User: How can a nanobody grip a surface where aromatic and aliphatic side chains lie among charges that are costly to bury without partners? My target is an ArsR family transcriptional regulator from a Candidatus Bathyarchaeota archaeon.

Target: MNKLQEEDVLISIEDILSSRGRVRILKLLLEQEELNISAIMHKCALNYSAVVYHLGKLVEAGLVKEKRFGKIRIFKIDKNNPVNILLSRVFESLNRIDSSEYKVNDRY

Starting nanobody: QVQLVESGGGLVQPGGRLRLSCAASGFTSDSYLMQWYRQSPGTERELVAAIFQSTDFTDYGDSVKGRFTISRDNAKTTVYLEMNSLKPEDTATYYCSAMEEDGQYWGRGTQVTVSS

Computed backbone of the complex, before any changes:
Amino acid sequence: MNKLQEEDVLISIEDILSSRGRVRILKLLLEQEELNISAIMHKCALNYSAVVYHLGKLVEAGLVKEKRFGKIRIFKIDKNNPVNILLSRVFESLNRIDSSEYKVNDRY
Amino acid sequence: QVQLVESGGGLVQPGGRLRLSCAASGFTSDSYLMQWYRQSPGTERELVAAIFQSTDFTDYGDSVKGRFTISRDNAKTTVYLEMNSLKPEDTATYYCSAMEEDGQYWGRGTQVTVSS
């Protein structure tokens, strides 16, 4: 027990997927690659604190990165993260199911 | 339970400076958002600054950019707001706020008055 391995930040998929608001933001960013906070607030119908909190969680998990252009702040999907690759495939597959003549009912 | 206690408010002349502190307790990790808001009578609360405790993420309201700085101590139990070049328009009650998965928490506020 004298050898300590420094653990990388581990992605907890249960933690990431546990909030509808966070999943909406992640899905949106997987589709559009990058957005600013105001656009995310509008498109997801979330207030500032909720958006910033969820973005903080996504950055902490390594799924999203912040880019700065002077005063402009952009949040971008990390395309090289394998979790994003897998989630993108899941969301794309679900979109194809929804667009077929066969649809899953009772989404409410 | 989460508790937030603000301090450091007071009376200061225009052009002066103050440092507000918010002592936070009751969190089980540093995966949460800390914010400063302010409110003058007859107005809505306004974002001043925000910091996500486990990362380097910060944000500022447009009216305070370049004058105010949010920071935290090494133990991530205290968040600071350093206010420089204070103006009469900065007069308000300043509130510390925290957000995590289960909701948003508020302190009782501290008064900042900028007057000659």

Expert: It must match shape while satisfying the polar groups it covers. Every structure and binding outcome here is predicted, not measured. Numbering is sequential along each chain, with no antibody scheme. Each round makes substitutions in the parent, the best nanobody so far.

User: Should L33F+A50T+F52L be avoided? L33 rests on target V52 and Y53, A50 grazes target Y48, and F52 covers target Y53, G56 and K57.

Expert: Yes, predicted binding drops sharply, and no reliable complex emerges. Reshaping the packing around target Y53 may be responsible, but no substitution is isolated.

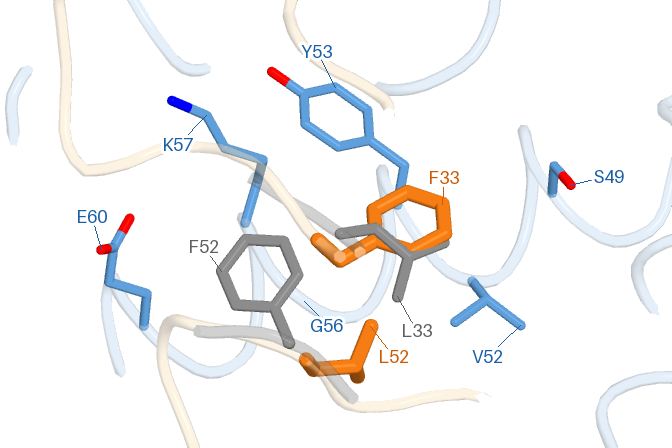
L33F+F52L on the parent's pose near target V52 and Y53, with old side chains gray, new ones orange and target residues blue. In every panel, a dashed line is a polar contact in that particular model; some don't hold up in repeat predictions, and the text doesn't count them.

User: Tell me if Y32I+T58E+E100I+Q104L compromises binding. Y32 and E100 skim target Y53, Q104 skims target S49, and T58 makes a backbone hydrogen bond with target R73.

Expert: Yes, modelled binding is severely compromised, with no dependable pose. Those light side-chain contacts don't explain so large a loss.

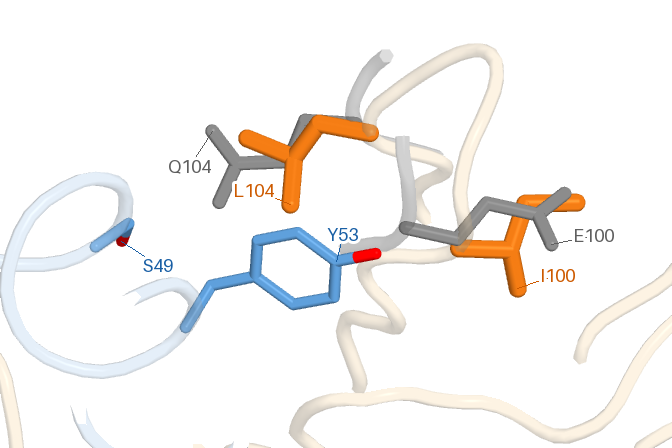
E100I+Q104L on the parent's pose, near target S49 and Y53.

User: Does S31Y+Y32L+T58L+D59G improve binding? S31 hydrogen-bonds to target K57 and E60, Y32 brushes target Y53, and T58 contacts target R73. D59 bonds to target Y48 and salt-bridges target R73.

Expert: No, it is a large predicted regression, and the docking is uncertain. Crowding at position 31 or losing the salt bridge could contribute.

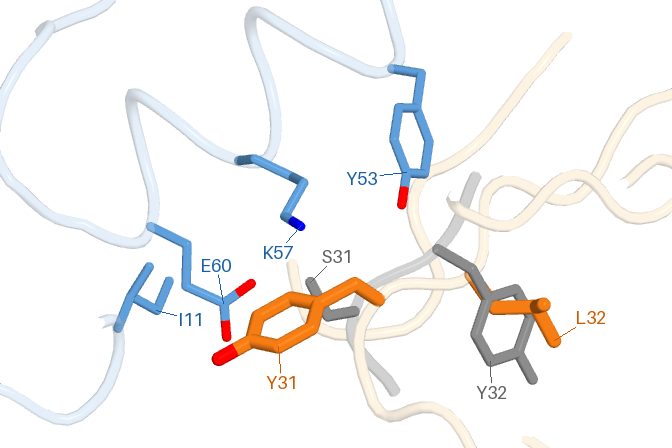
S31Y+Y32L beside target Y53, K57 and E60.

User: Should T55V be avoided? T55 lies against target E60.

Expert: Not necessarily; it's predicted to be neutral, so the parent stays. Valine keeps that contact, suggesting the hydroxyl is dispensable. Binder S31 now touches target K57 without a hydrogen bond, while binder T58 gains a backbone bond with target R68.

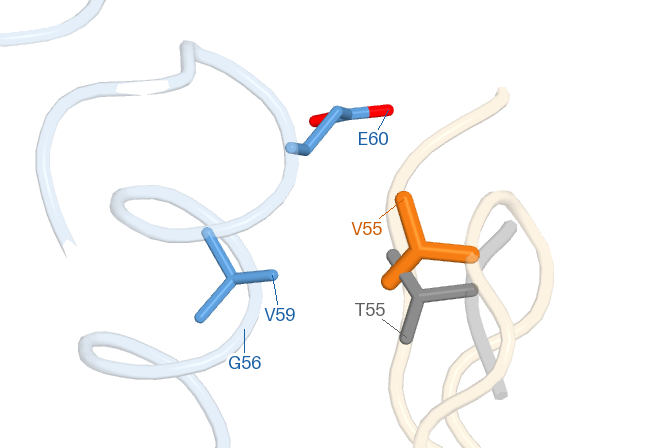
T55V beside target G56, V59 and E60.

User: Tell me if L33V compromises binding. L33 sits on target V52 and Y53.

Expert: Yes, computed binding falls steeply, leaving no credible pose. Valine is shorter and branches nearer the backbone, so it probably cannot fill leucine's space.

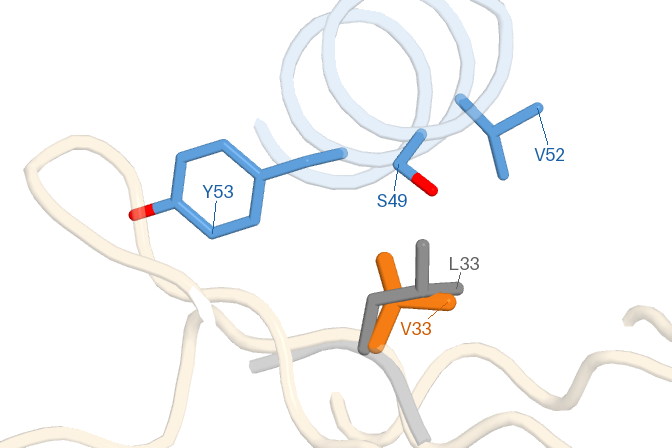
L33V on the parent's pose, near target V52 and Y53.

User: Is S31R+L33K+S54I an improvement? S31 and S54 both hydrogen-bond to target E60, and L33 covers target V52 and Y53.

Expert: No, a major regression is predicted, without a settled complex. Likely costs include removing both hydroxyls and putting a charge on a nonpolar patch.

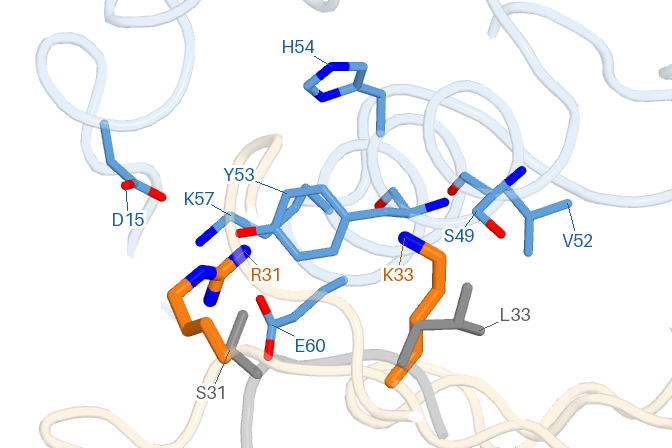
S31R+L33K on the parent's pose, near target V52, Y53, K57 and E60.

User: Should S31N be avoided? S31 bonds to target K57 and E60.

Expert: Yes, expected binding plunges with this substitution alone, and placement becomes unreliable. Asparagine can also hydrogen-bond, so serine's small size and geometry seem to matter.

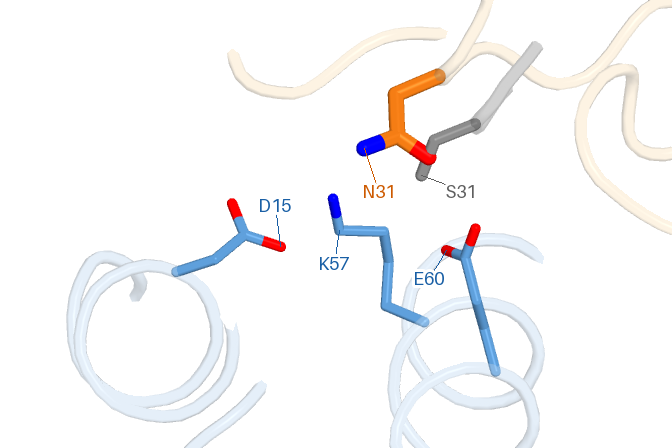
S31N beside target D15, K57 and E60.

User: Tell me if F52Y+S54G+E101R+Q104R compromises binding. F52 lies on the target helix, S54 bonds to target E60, E101 engages target R22 and Y53, and Q104 grazes target S49.

Expert: Yes, predicted binding suffers badly, with no trustworthy arrangement. Replacing a salt bridge to target R22 with a like charge is one possible cause.

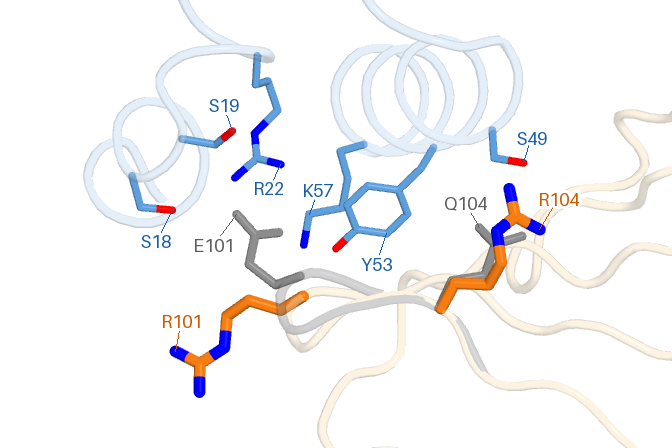
E101R+Q104R on the parent's pose, near target R22, S49 and Y53.

User: Does Q35T+T55V+F57V+E100F improve binding? Q35 hydrogen-bonds to target S49, T55 meets target E60, F57 contacts target V52, R73 and F75, and E100 brushes target Y53.

Expert: No, modelled binding is far worse, and the pose is unresolved. T55V is neutral alone, so suspicion falls on the others, perhaps on lost reach at 35 and 57.

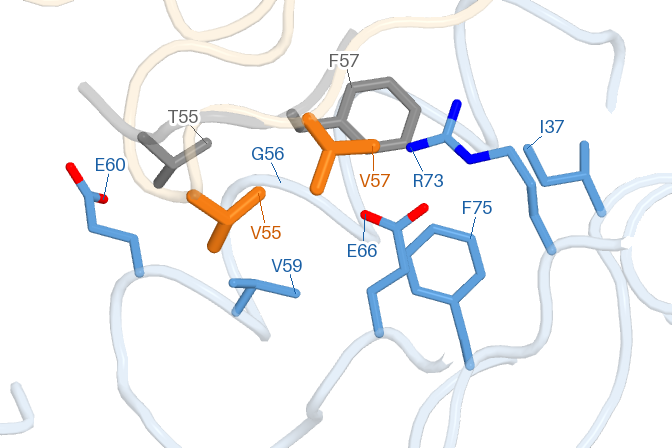
T55V+F57V on the parent's pose, near target E60, R73 and F75.

User: Should M99Y be avoided? M99 lies across target S49, A50 and Y53.

Expert: No, it boosts predicted binding, and this variant becomes the parent. Tyrosine keeps those partners, while binder E100 and E101 now press against target Y53. The rigid ring may help organize the CDR3 loop.

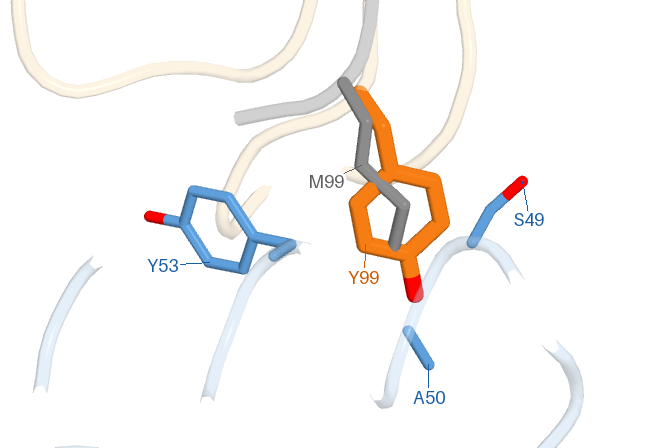
M99Y beside target S49, A50 and Y53.

User: Tell me if Q35N+F57I+D59S+Y99W compromises binding. Q35 and Y99 meet target S49, F57 touches target V52, R73 and F75, and D59 holds target Y48 and R73.

Expert: Yes, the computed loss is large, with no convincing complex. Shorter polar side chains may miss their partners, or tryptophan may be too bulky.

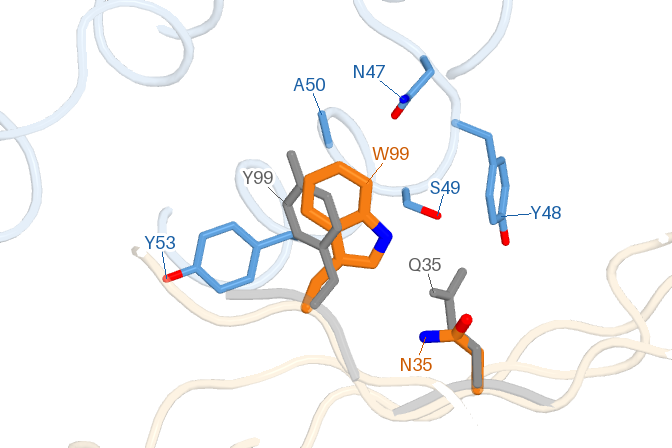
Q35N+Y99W on the parent's pose, near target S49, A50 and Y53.

User: Is T55V+F57M+T58I an improvement? T55 touches target E60, F57 leans on target V52, R73 and F75, and T58 has its backbone bond with target R73.

Expert: Yes, a predicted improvement, and all three carry forward. M57 contacts target V52, L55, G56, V59 and F75. V55 stays on target E60, I58 makes a backbone bond with target R68, and S31 loses its bond to target K57. Flexible methionine plausibly fits the nonpolar patch better, though its contribution isn't isolated.

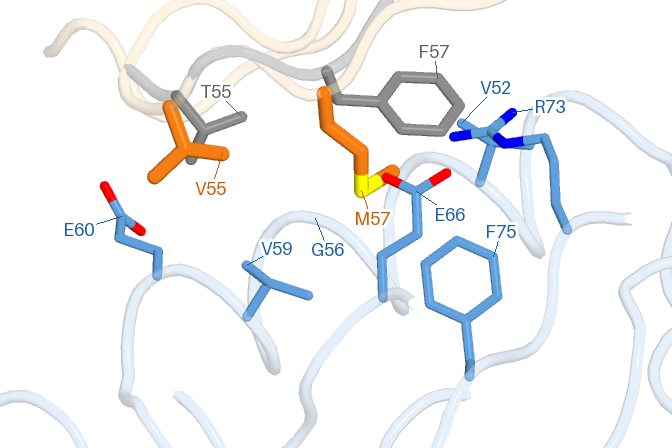
T55V+F57M beside target V52, V59, E60 and F75.

User: Should Q53M+E100Q+E101D+G103T be avoided? Binder Q53 and G103 lack steady contacts. E100 and E101 lie against target Y53, and E101 also hydrogen-bonds to it and salt-bridges target R22.

Expert: No, modelled binding rises, making this the parent. Q100 keeps its packing, and D101 keeps the hydrogen bonds but loses the packing and salt bridge. M53 and T103 find no steady partners. S31 regains its bond to target K57, and Q104 bonds to target S49. Reduced negative charge or a better-seated loop might explain the gain.

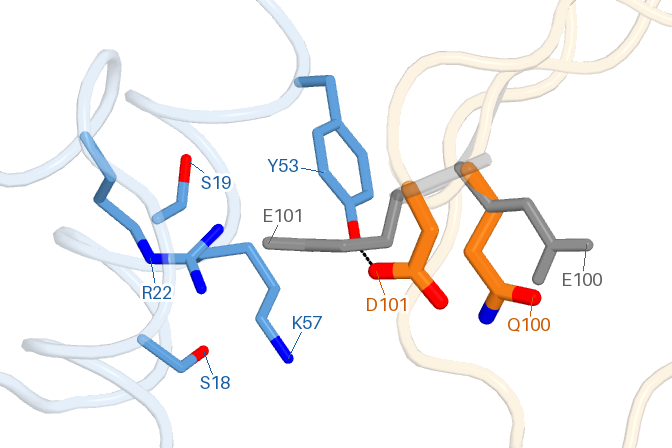
E100Q+E101D beside target R22, Y53 and K57.

User: Tell me if S31D+F52L+Y99D compromises binding. S31 bonds to target K57 and E60, while F52 and Y99 both touch target Y53.

Expert: Yes, expected binding is much weaker, with no clear docking. Losing two rings and placing an acid near target E60 could both hurt.

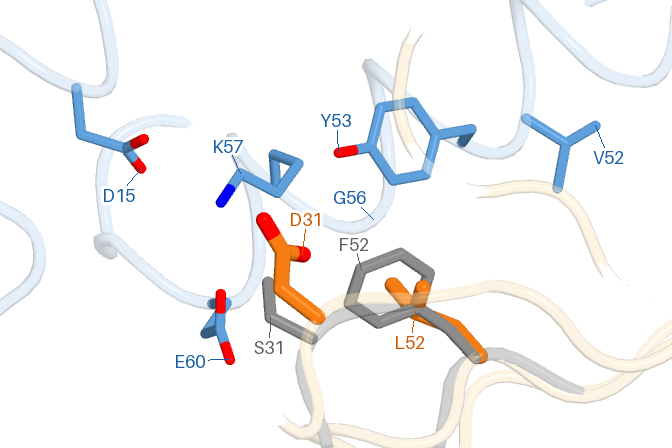
S31D+F52L on the parent's pose, near target Y53, K57 and E60.

User: Does L33I improve binding? L33 now contacts target S49, V52 and Y53.

Expert: No, it is a predicted regression. Isoleucine retains only target V52, and binder M57 loses its own contact with that residue. The isomers are equal in size, so branching position probably matters.

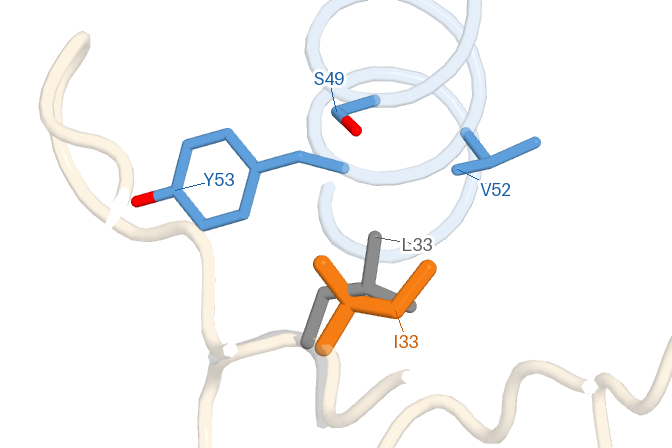
L33I beside target S49, V52 and Y53.

User: Should D101W be avoided? D101 makes backbone and side-chain hydrogen bonds with target Y53.

Expert: Yes, computed binding drops heavily. Tryptophan only grazes target Y53, and those bonds disappear. The large ring probably cannot sit where either acid does.

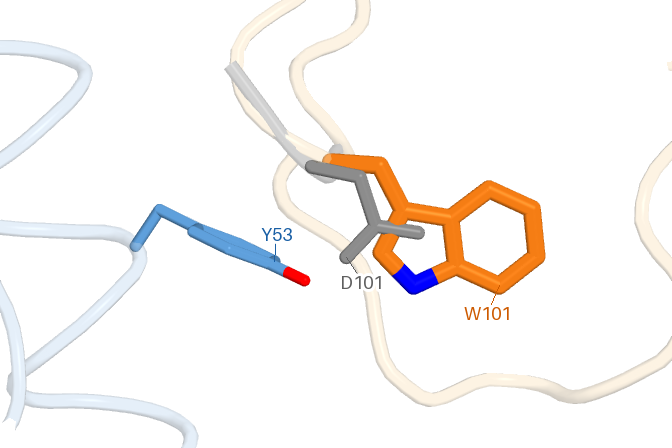
D101W beside target Y53.

User: Tell me if L33K+F52N+S54G+D59T compromises binding. L33 and F52 contact target Y53, S54 bonds to target E60, and D59 engages target Y48 and R73.

Expert: Yes, predicted binding deteriorates greatly, without a reliable pose. The set probably sacrifices both nonpolar packing and polar anchors.

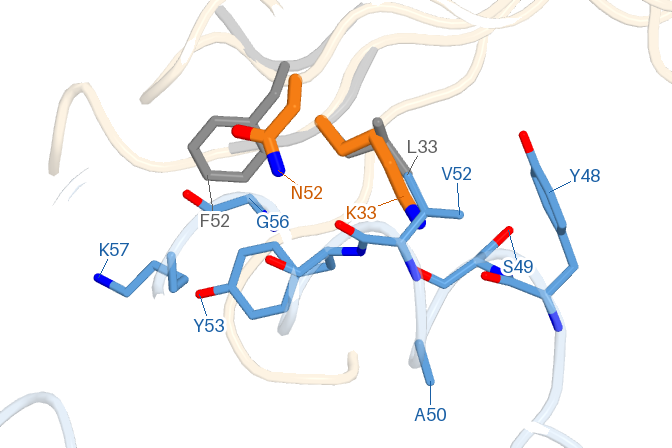
L33K+F52N on the parent's pose, near target V52, Y53 and K57.

User: Which design is best overall?

Expert: The one carrying Q53M+T55V+F57M+T58I+M99Y+E100Q+E101D+G103T. It is predicted to bind far better than the start, with a confidently modelled interface.

Its sequence: QVQLVESGGGLVQPGGRLRLSCAASGFTSDSYLMQWYRQSPGTERELVAAIFMSVDMIDYGDSVKGRFTISRDNAKTTVYLEMNSLKPEDTATYYCSAYQDDTQYWGRGTQVTVSS

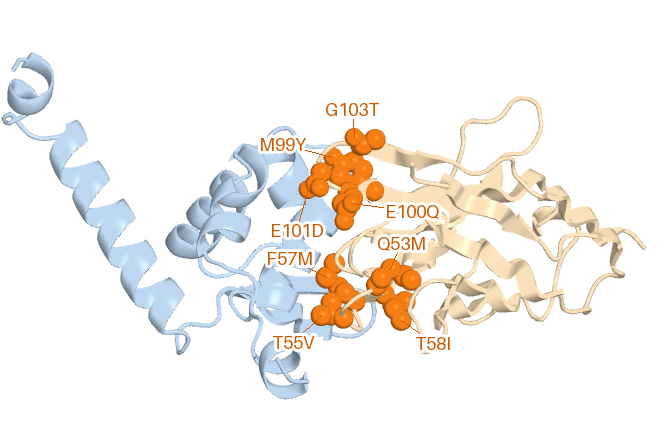
The whole final complex, target pale blue and binder pale orange, with side chains that differ from the start as orange spheres.

User: What does this target want from a binder?

Expert: The predictions favor closely fitted packing around target V52 and Y53, from binder L33, F52 and Y99, with flexible M57 reaching target L55 and F75. Polar partners surround this core: small S31 for target K57 and E60, S54 for target E60, Q35, Y37 and Q104 for target S49, D59 for target Y48 and R73, and a hydrogen-bonding acid at 101 for target Y53.

Single substitutions support the choices at binder positions 31, 33, 99 and 101; the rest are inferred from contacts and combined changes. The predictions disfavor enlarging S31, putting valine or isoleucine at 33, placing tryptophan at 101, and combinations that replace F52 or D59.